# Fitting a helical minibinder to a lipocalin-like surface

How can a binder cover greasy side chains while satisfying the polar and charged groups around them? That is the problem posed by this site on a lipocalin-like domain-containing protein from Flavobacteriaceae. Its strands expose leucine, isoleucine and methionine alongside glutamate and threonine, and its loops add asparagines and more charges.

Target sequence: MKKLQILYLLLVLSASCSAQTNIPTNAKQIIMSKNWIIDGVEKDIYKTTFTNTKMILSLNGNLIGEEEYYLSNNLNECSDGFVQSNVGSNMVGKYIITKKMCMELLTITSTKLVMKSLNNNTITTASPE

Starting binder sequence: MALLAALSELAEKAGEEARIIVQIALQTLMFVMDDDDDNDVSSRRIRRVLRLLIKVIKRYMGKHGDNRVLRKLLRVLEKAADELEEEEEEEEE

In silico complex, binder last:
């Protein structure tokens, strides 16, 4: 009886360890190296590009804007807590921080970027162009 | 603000087919509307983005088929674009 509960706890611990490897220590290098196309639509519909200091958005092949960003583990820096001097800092973080929106980084690999909007909890999956 | 709330509600009600397009609209508008102030440049940029989104949605529906949620999204965006046009006309007085 009790051995089944112990086995379940061990499985949960293993899943937790796997989740901790989703954000690599070179996260910024990875996101800067690609143009990210949202999955499920044609390649020119929604594209995100990251420079050292800016997140750039294109819609239907049209540049619609740029926002300064940085990576951080501190959720309090979203919106009103934005720290201008942090722009371009940190090679890793759980969050993309901008003045307008914050995104939680769920998965970063050389082929996949999964983000969650902290403003409305929508999850977006993107692939390199 | 009322536009973003309406889109968020649509995102919650969207099925798998429409969810990606509603998400694109939401993220795009959050990206541009937080810069919104009471000047003509900001209003024209937001109207341009709304018309681009309308074009994107029509393109998607033409390729992937009609959808009730996407038709409702179009009405919301078209209404928002029209309301911004009316506000610009009043401010130019």

The structures and binding effects described here all come from prediction, with nothing measured. Each variant is built on the reference, the best design up to that point, and compared with it. Mutations always belong to the binder, a 93-residue chain whose second and third helices initially lie against the target.

## The amino terminus and the helix faces

What does M1S do at the start of the chain? It is computed to be favorable, and this variant becomes the reference. Neither methionine nor serine keeps a lasting contact with the target, so the interface offers no explanation for the gain.

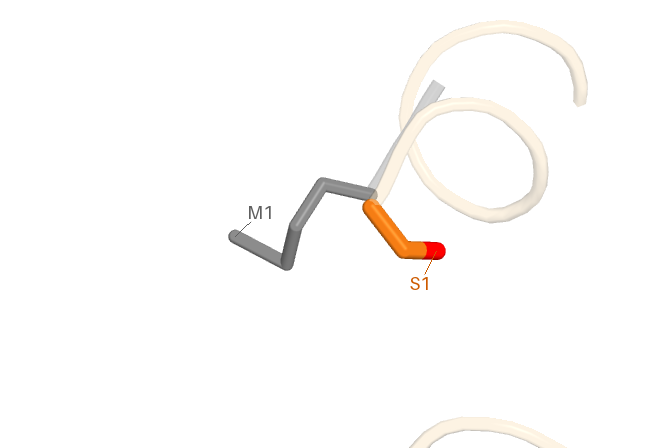
M1S, with no target residue near enough to draw; close-ups show old side chains in gray, new ones in orange and target residues in blue. Dashes in these pictures mark polar contacts in a single prediction; the description keeps to bonds found in a majority of the models.

Can helix 3 take R45I and L53G? The pair is computed to be strongly unfavorable, with no reliable placement on the target. In the reference, R45 hydrogen-bonds to the backbone of target I64, and L53 rests against target L59. Isoleucine cannot make that side-chain bond, while glycine removes nonpolar surface and tends to destabilize helices. Either could be responsible.

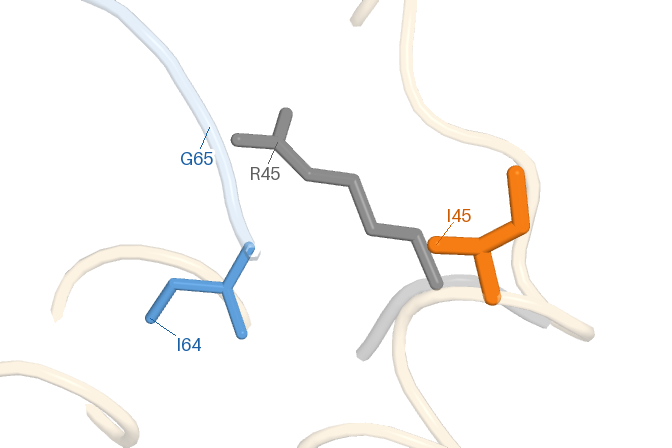
R45I beside target I64 and G65, with the variant overlaid on the reference pose.

How do I20Y, F31L and R45Y fare together? They are computed to be highly unfavorable, leaving the binding geometry uncertain. Binder I20 normally meets target I38 and V41. Binder F31 lies among target M55, L57, G65, E66, E67 and M101, with its backbone bonded to target K100. Leucine may fill that broad patch poorly, though the tyrosines could also contribute.

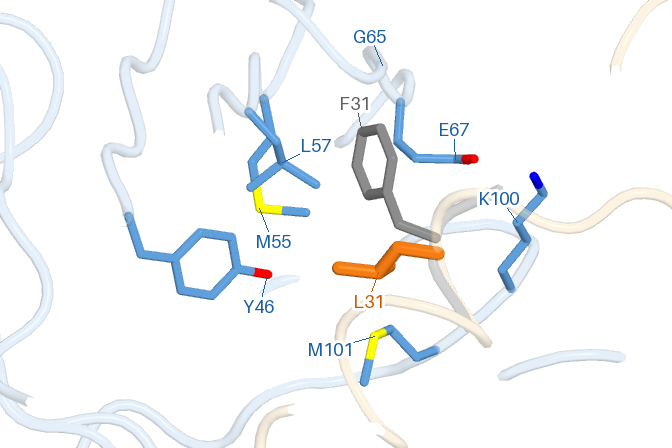
F31L among target Y46, M55, L57, G65, E67, K100 and M101.

What if F31L comes with R45N and L53E instead? This too is computed to be very unfavorable, and no dependable complex emerges. Besides losing the F31 ring, the binder has a shorter side chain for reaching the backbone of target I64 and a charge where it met target L59. Burying a carboxylate against leucine is usually costly.

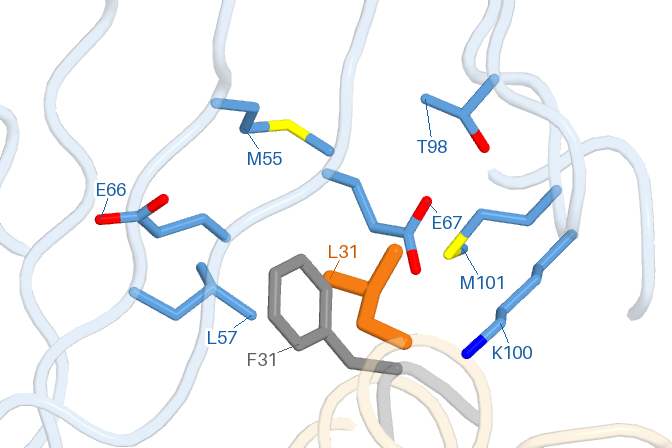
F31L with target M55, L57, E66, E67, T98, K100 and M101.

What follows from L26S, R45L and L52W? The set is computed to be sharply unfavorable, without a trustworthy docking position. Binder L26 only grazes target N120, whereas L52 lies against target L59 and N62. Tryptophan may fit awkwardly there, but the hydrogen-bonding side chain of R45 is also gone, so the causes cannot be separated.

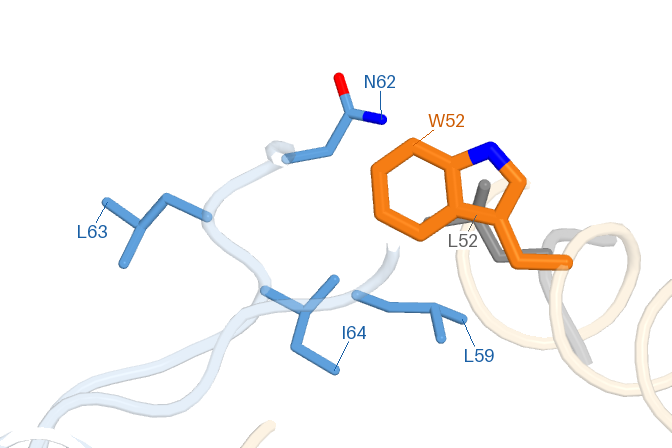
L52W near target L59, N62, L63 and I64.

## The connecting loop and neighboring helices

Do D35K, L53I and Y60M suit the site? Together they are computed to be unfavorable. Binder D35 was at the fringe of target K100; the new lysine bonds to target S79 and pairs with target D80. Binder M60 keeps the tyrosine's contact with target V41, and Q23 gains a bond to target T124. However, I53 only brushes target L59, and I20 leaves target I38 and V41. The new polar contacts may not repay the looser packing.

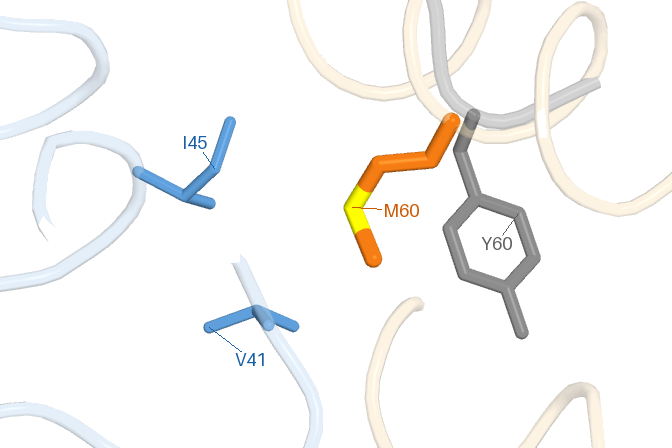
Y60M next to target V41 and I45.

Where do L26D, D34N and L52F lead? The combination is computed to be strongly unfavorable, and the binder cannot be placed with assurance. It puts a charge near target N120, removes the acid beside target K100, and substitutes a ring for the leucine at target L59 and N62. No contact model is firm enough to show which matters.

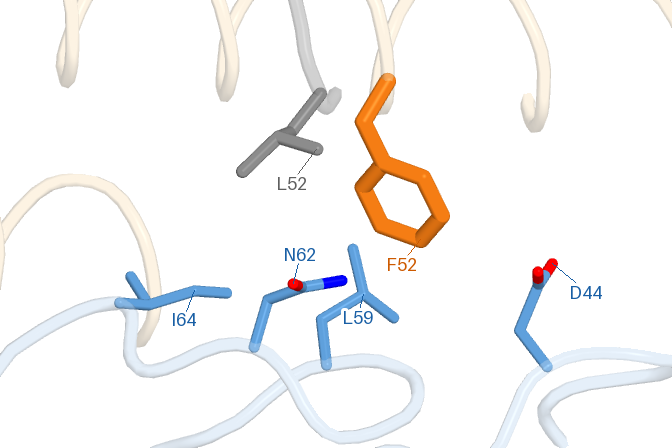
L52F near target D44, L59, N62 and I64.

Can the interface accommodate I24R, L52R and Y60E? They are computed to be severely unfavorable, yielding no credible arrangement. Binder I24 had rested on target I38, V41 and Y46, L52 on target L59 and N62, and Y60 on target V41. Each mutation brings charge to a largely nonpolar contact, where giving up water is probably expensive.

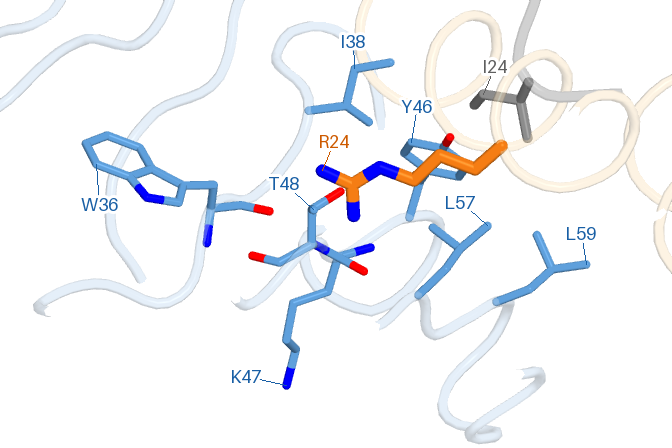
I24R, overlaid on the reference pose, among target W36, I38, Y46, K47, T48, L57 and L59.

What about F31Y, R45Y and K63F? These are computed to be very unfavorable, again without a well-defined complex. F31Y keeps the ring but adds a hydroxyl near target M55 and L57. R45Y replaces the arginine bonded to target I64, and K63F rules out a salt bridge with target E42. The hydroxyl alone therefore cannot be blamed.

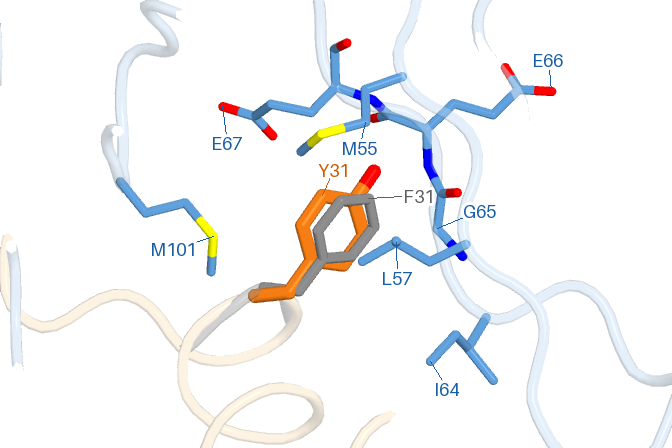
F31Y among target M55, L57, I64, G65, E66, E67 and M101.

How does the binder respond to F31R and D34W? The pair is computed to be highly unfavorable, and its position on the target is unresolved. A cation replaces the ring at target M55, L57 and M101, while a bulky neutral group replaces the acid beside target K100. Both plausibly match their surroundings less well.

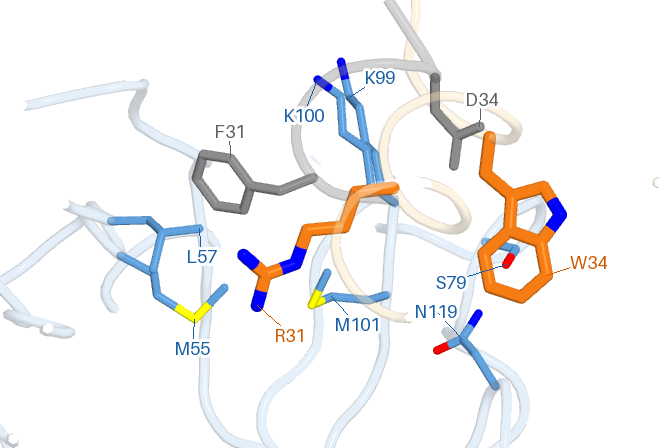
F31R and D34W, overlaid on the reference pose, with target M55, L57, S79, K99, K100, M101 and N119.

## Helix 3 and the edges of the site

Do D35P and R48D make a difference? They are computed to be roughly neutral, so the reference stays. Binder D35 had only a glancing contact with target K100, as did R48 with target N62, L63 and I64; neither replacement holds on to the target. Binder Q27 gains a bond to target T122, while F31 loses target M101. These peripheral positions appear fairly tolerant.

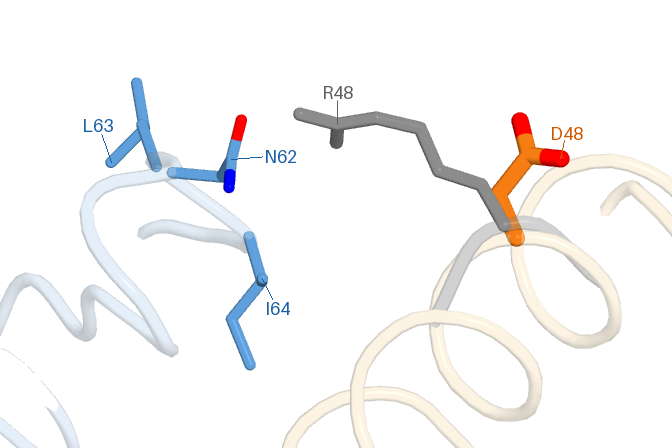
R48D beside target N62, L63 and I64.

What is the effect of R45Y with V56Y? It is computed to be strongly unfavorable. Binder Y45 preserves the bond to the backbone of target I64, so that bond is not sufficient. Binder Y56 keeps target I45 but trades the valine's contacts with target L59 and N60 for target V41. On helix 2, T28 gains a bond to target Y46 as Q27 loses one, I20 leaves target I38, and F31 leaves target E66. The rings may shift how the whole binder sits.

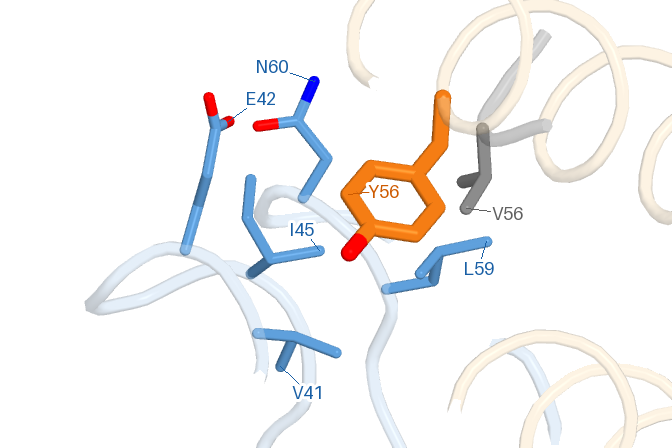
V56Y among target V41, E42, I45, L59 and N60.

How do Q23V, L52Y and K55Y compare with the reference? They are computed to be about neutral and are not kept. Binder V23 still meets target T122, Y52 keeps target N62 while swapping L59 for I64, and Y55 settles against target N60, which lysine scarcely reached. Binder H64 gains a bond to target E42, but R59 loses its salt bridge there and D34 leaves target K100. Position 52 can evidently hold a ring, so bulk there is a doubtful explanation for the earlier losses.

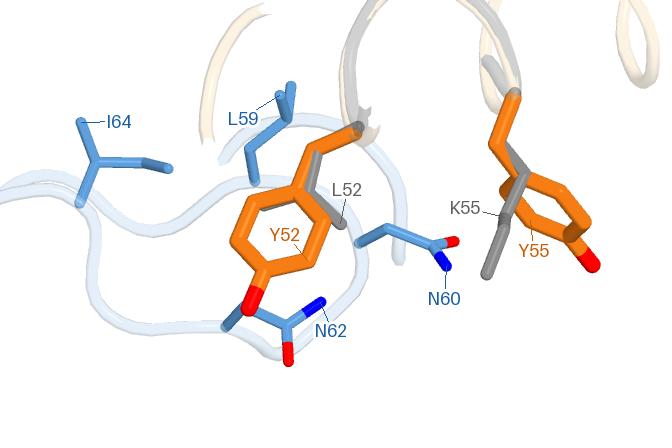
L52Y and K55Y with target L59, N60, N62 and I64.

## Helix 2 and the positions around it

What happens with Q23N and M30Q? The pair is computed to be favorable and joins M1S in the reference. Binder N23 stays against target T122, and Q30 adds target M101 to the methionine's contact with target N119. Binder Q27 exchanges its bond to target Y46 for one to target T122. Amides may suit this polar edge, though neither mutation is tested alone. Binder I20 loses target I38 and V41, suggesting that those contacts are dispensable.

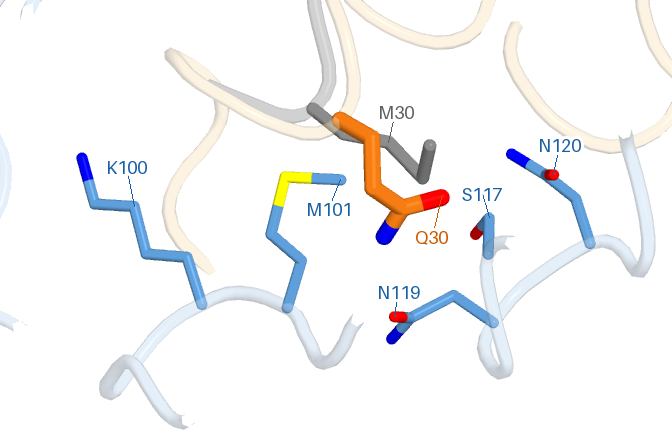
M30Q near target K100, M101, S117, N119 and N120.

Does this reference accept F31R with K63H? The variant is computed to be very unfavorable. Binder R31 forms a salt bridge with target E67 and a backbone bond to target K100, but loses the ring's contacts with target G65 and E66. Binder H63 stays at target E42 and hydrogen-bonds to it. Elsewhere, Q27 leaves target Y46, Q30 leaves target N119, and R48 loses its bond to target L63. Added polar contacts, including binder D35 with target K100, apparently cannot compensate.

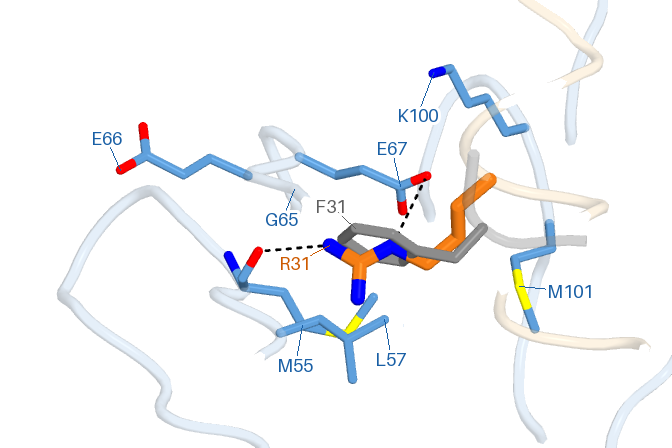
F31R among target M55, L57, G65, E66, E67, K100 and M101.

What do L26Y and V56M bring? Their combined effect is computed to be essentially neutral, and the reference is unchanged. Where leucine skimmed target N120 and T122, binder Y26 bonds to target N119 and leans on N120. Binder M56 retains target I45 and N60 but loses L59. Binder Q27 switches its bonding from target T122 to Y46 and T124, and I24 leaves target V41. Gains and losses may cancel.

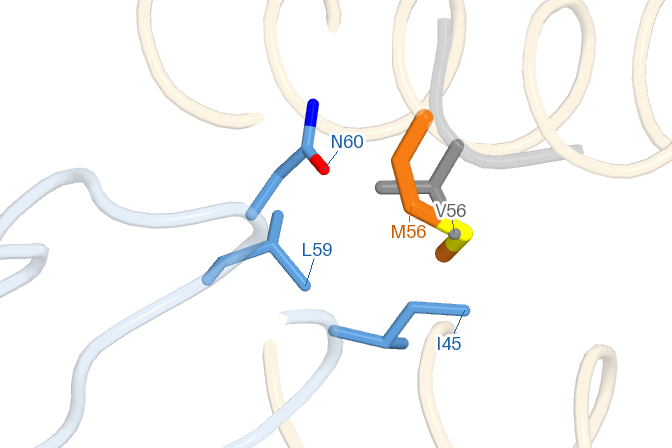
V56M beside target I45, L59 and N60.

Do L3I, L4F and Q27N alter the prediction? They are computed to be close to neutral and are left behind. Binder positions 3 and 4, on helix 1, stay clear of the target. Binder Q27 had touched target Y46 and bonded to T122; the shorter asparagine bonds to target N120, T122 and T124. That richer network brings no net gain in this variant.

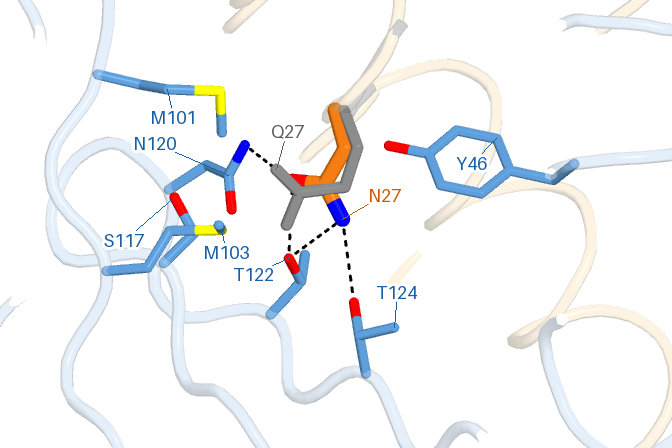
Q27N among target Y46, M101, M103, S117, N120, T122 and T124.

What comes of pairing L26S with F31R? It is computed to be sharply unfavorable. Binder S26 gives up the faint contacts with target N120 and T122. Binder R31 again pairs with target E67 and bonds through its backbone to target K100, but loses target M55, G65 and E66. Binder Q27 parts from target Y46 and T122, and Q30 from target M101. F31R accompanies a large loss with every partner tried, making it the likeliest cause.

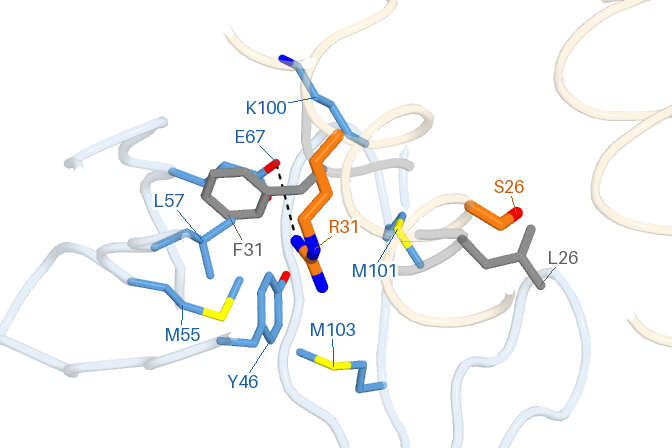
F31R and L26S with target Y46, M55, L57, E67, K100, M101 and M103.

How does Q27N fare alongside S8Q and A11K? The set is computed to be favorable and becomes the reference. On helix 1, S8 hardly reached target N120 and A11 made no lasting contact. Now Q8 and K11 both hydrogen-bond to that residue's backbone, and Q8 also rests against it. Binder N27 again replaces the glutamine's contacts with bonds to target N120, T122 and T124. Since that network came with a neutral result before, the longer helix 1 side chains probably contribute, although their effects are not isolated.

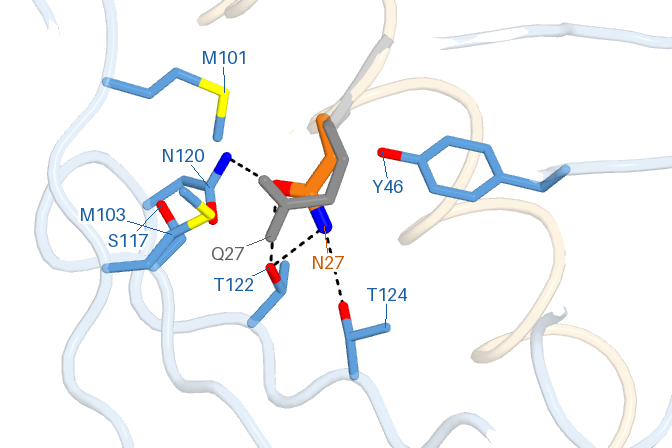
Q27N with target Y46, M101, M103, S117, N120, T122 and T124.

## The interface as a whole

The best design carries M1S, S8Q, A11K, Q23N, Q27N and M30Q. It is computed to be far more favorable than the start, with a confidently predicted interface.

Final binder sequence: SALLAALQELKEKAGEEARIIVNIALNTLQFVMDDDDDNDVSSRRIRRVLRLLIKVIKRYMGKHGDNRVLRKLLRVLEKAADELEEEEEEEEE

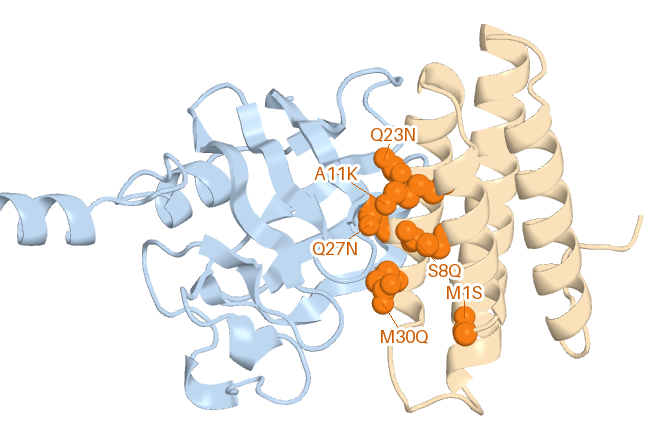
The final complex, with the target in pale blue, the binder in pale orange and side chains that differ from the start as orange spheres.

The predictions favor a nonpolar center, with phenylalanine at binder position 31 over target M55, L57 and M101. Around it, they favor keeping binder I24 against target I38, V41 and Y46, V49 against target I64, L52, L53 and V56 around target L59, and Y60 against target V41. Tyrosine at 52 and methionine at 56 are tolerated in the combinations tried.

At the edge formed by target N119, N120, T122 and T124, the predictions favor amides at binder positions 23, 27 and 30, with Q8 and K11 reaching the backbone of target N120. On the opposite side, the best design keeps binder R59 and K63 by target E42, with R59 also pairing with target D44.

The predictions argue against replacing binder F31, even with an arginine that gains a salt bridge, and against putting charge into the nonpolar contacts or glycine at position 53. Binder R45 also seems worth keeping despite lying near the like charge of target K100, since every variant that replaces it fares much worse. These cautions all rest on combined mutations, so they are firmer as a pattern than for any single residue.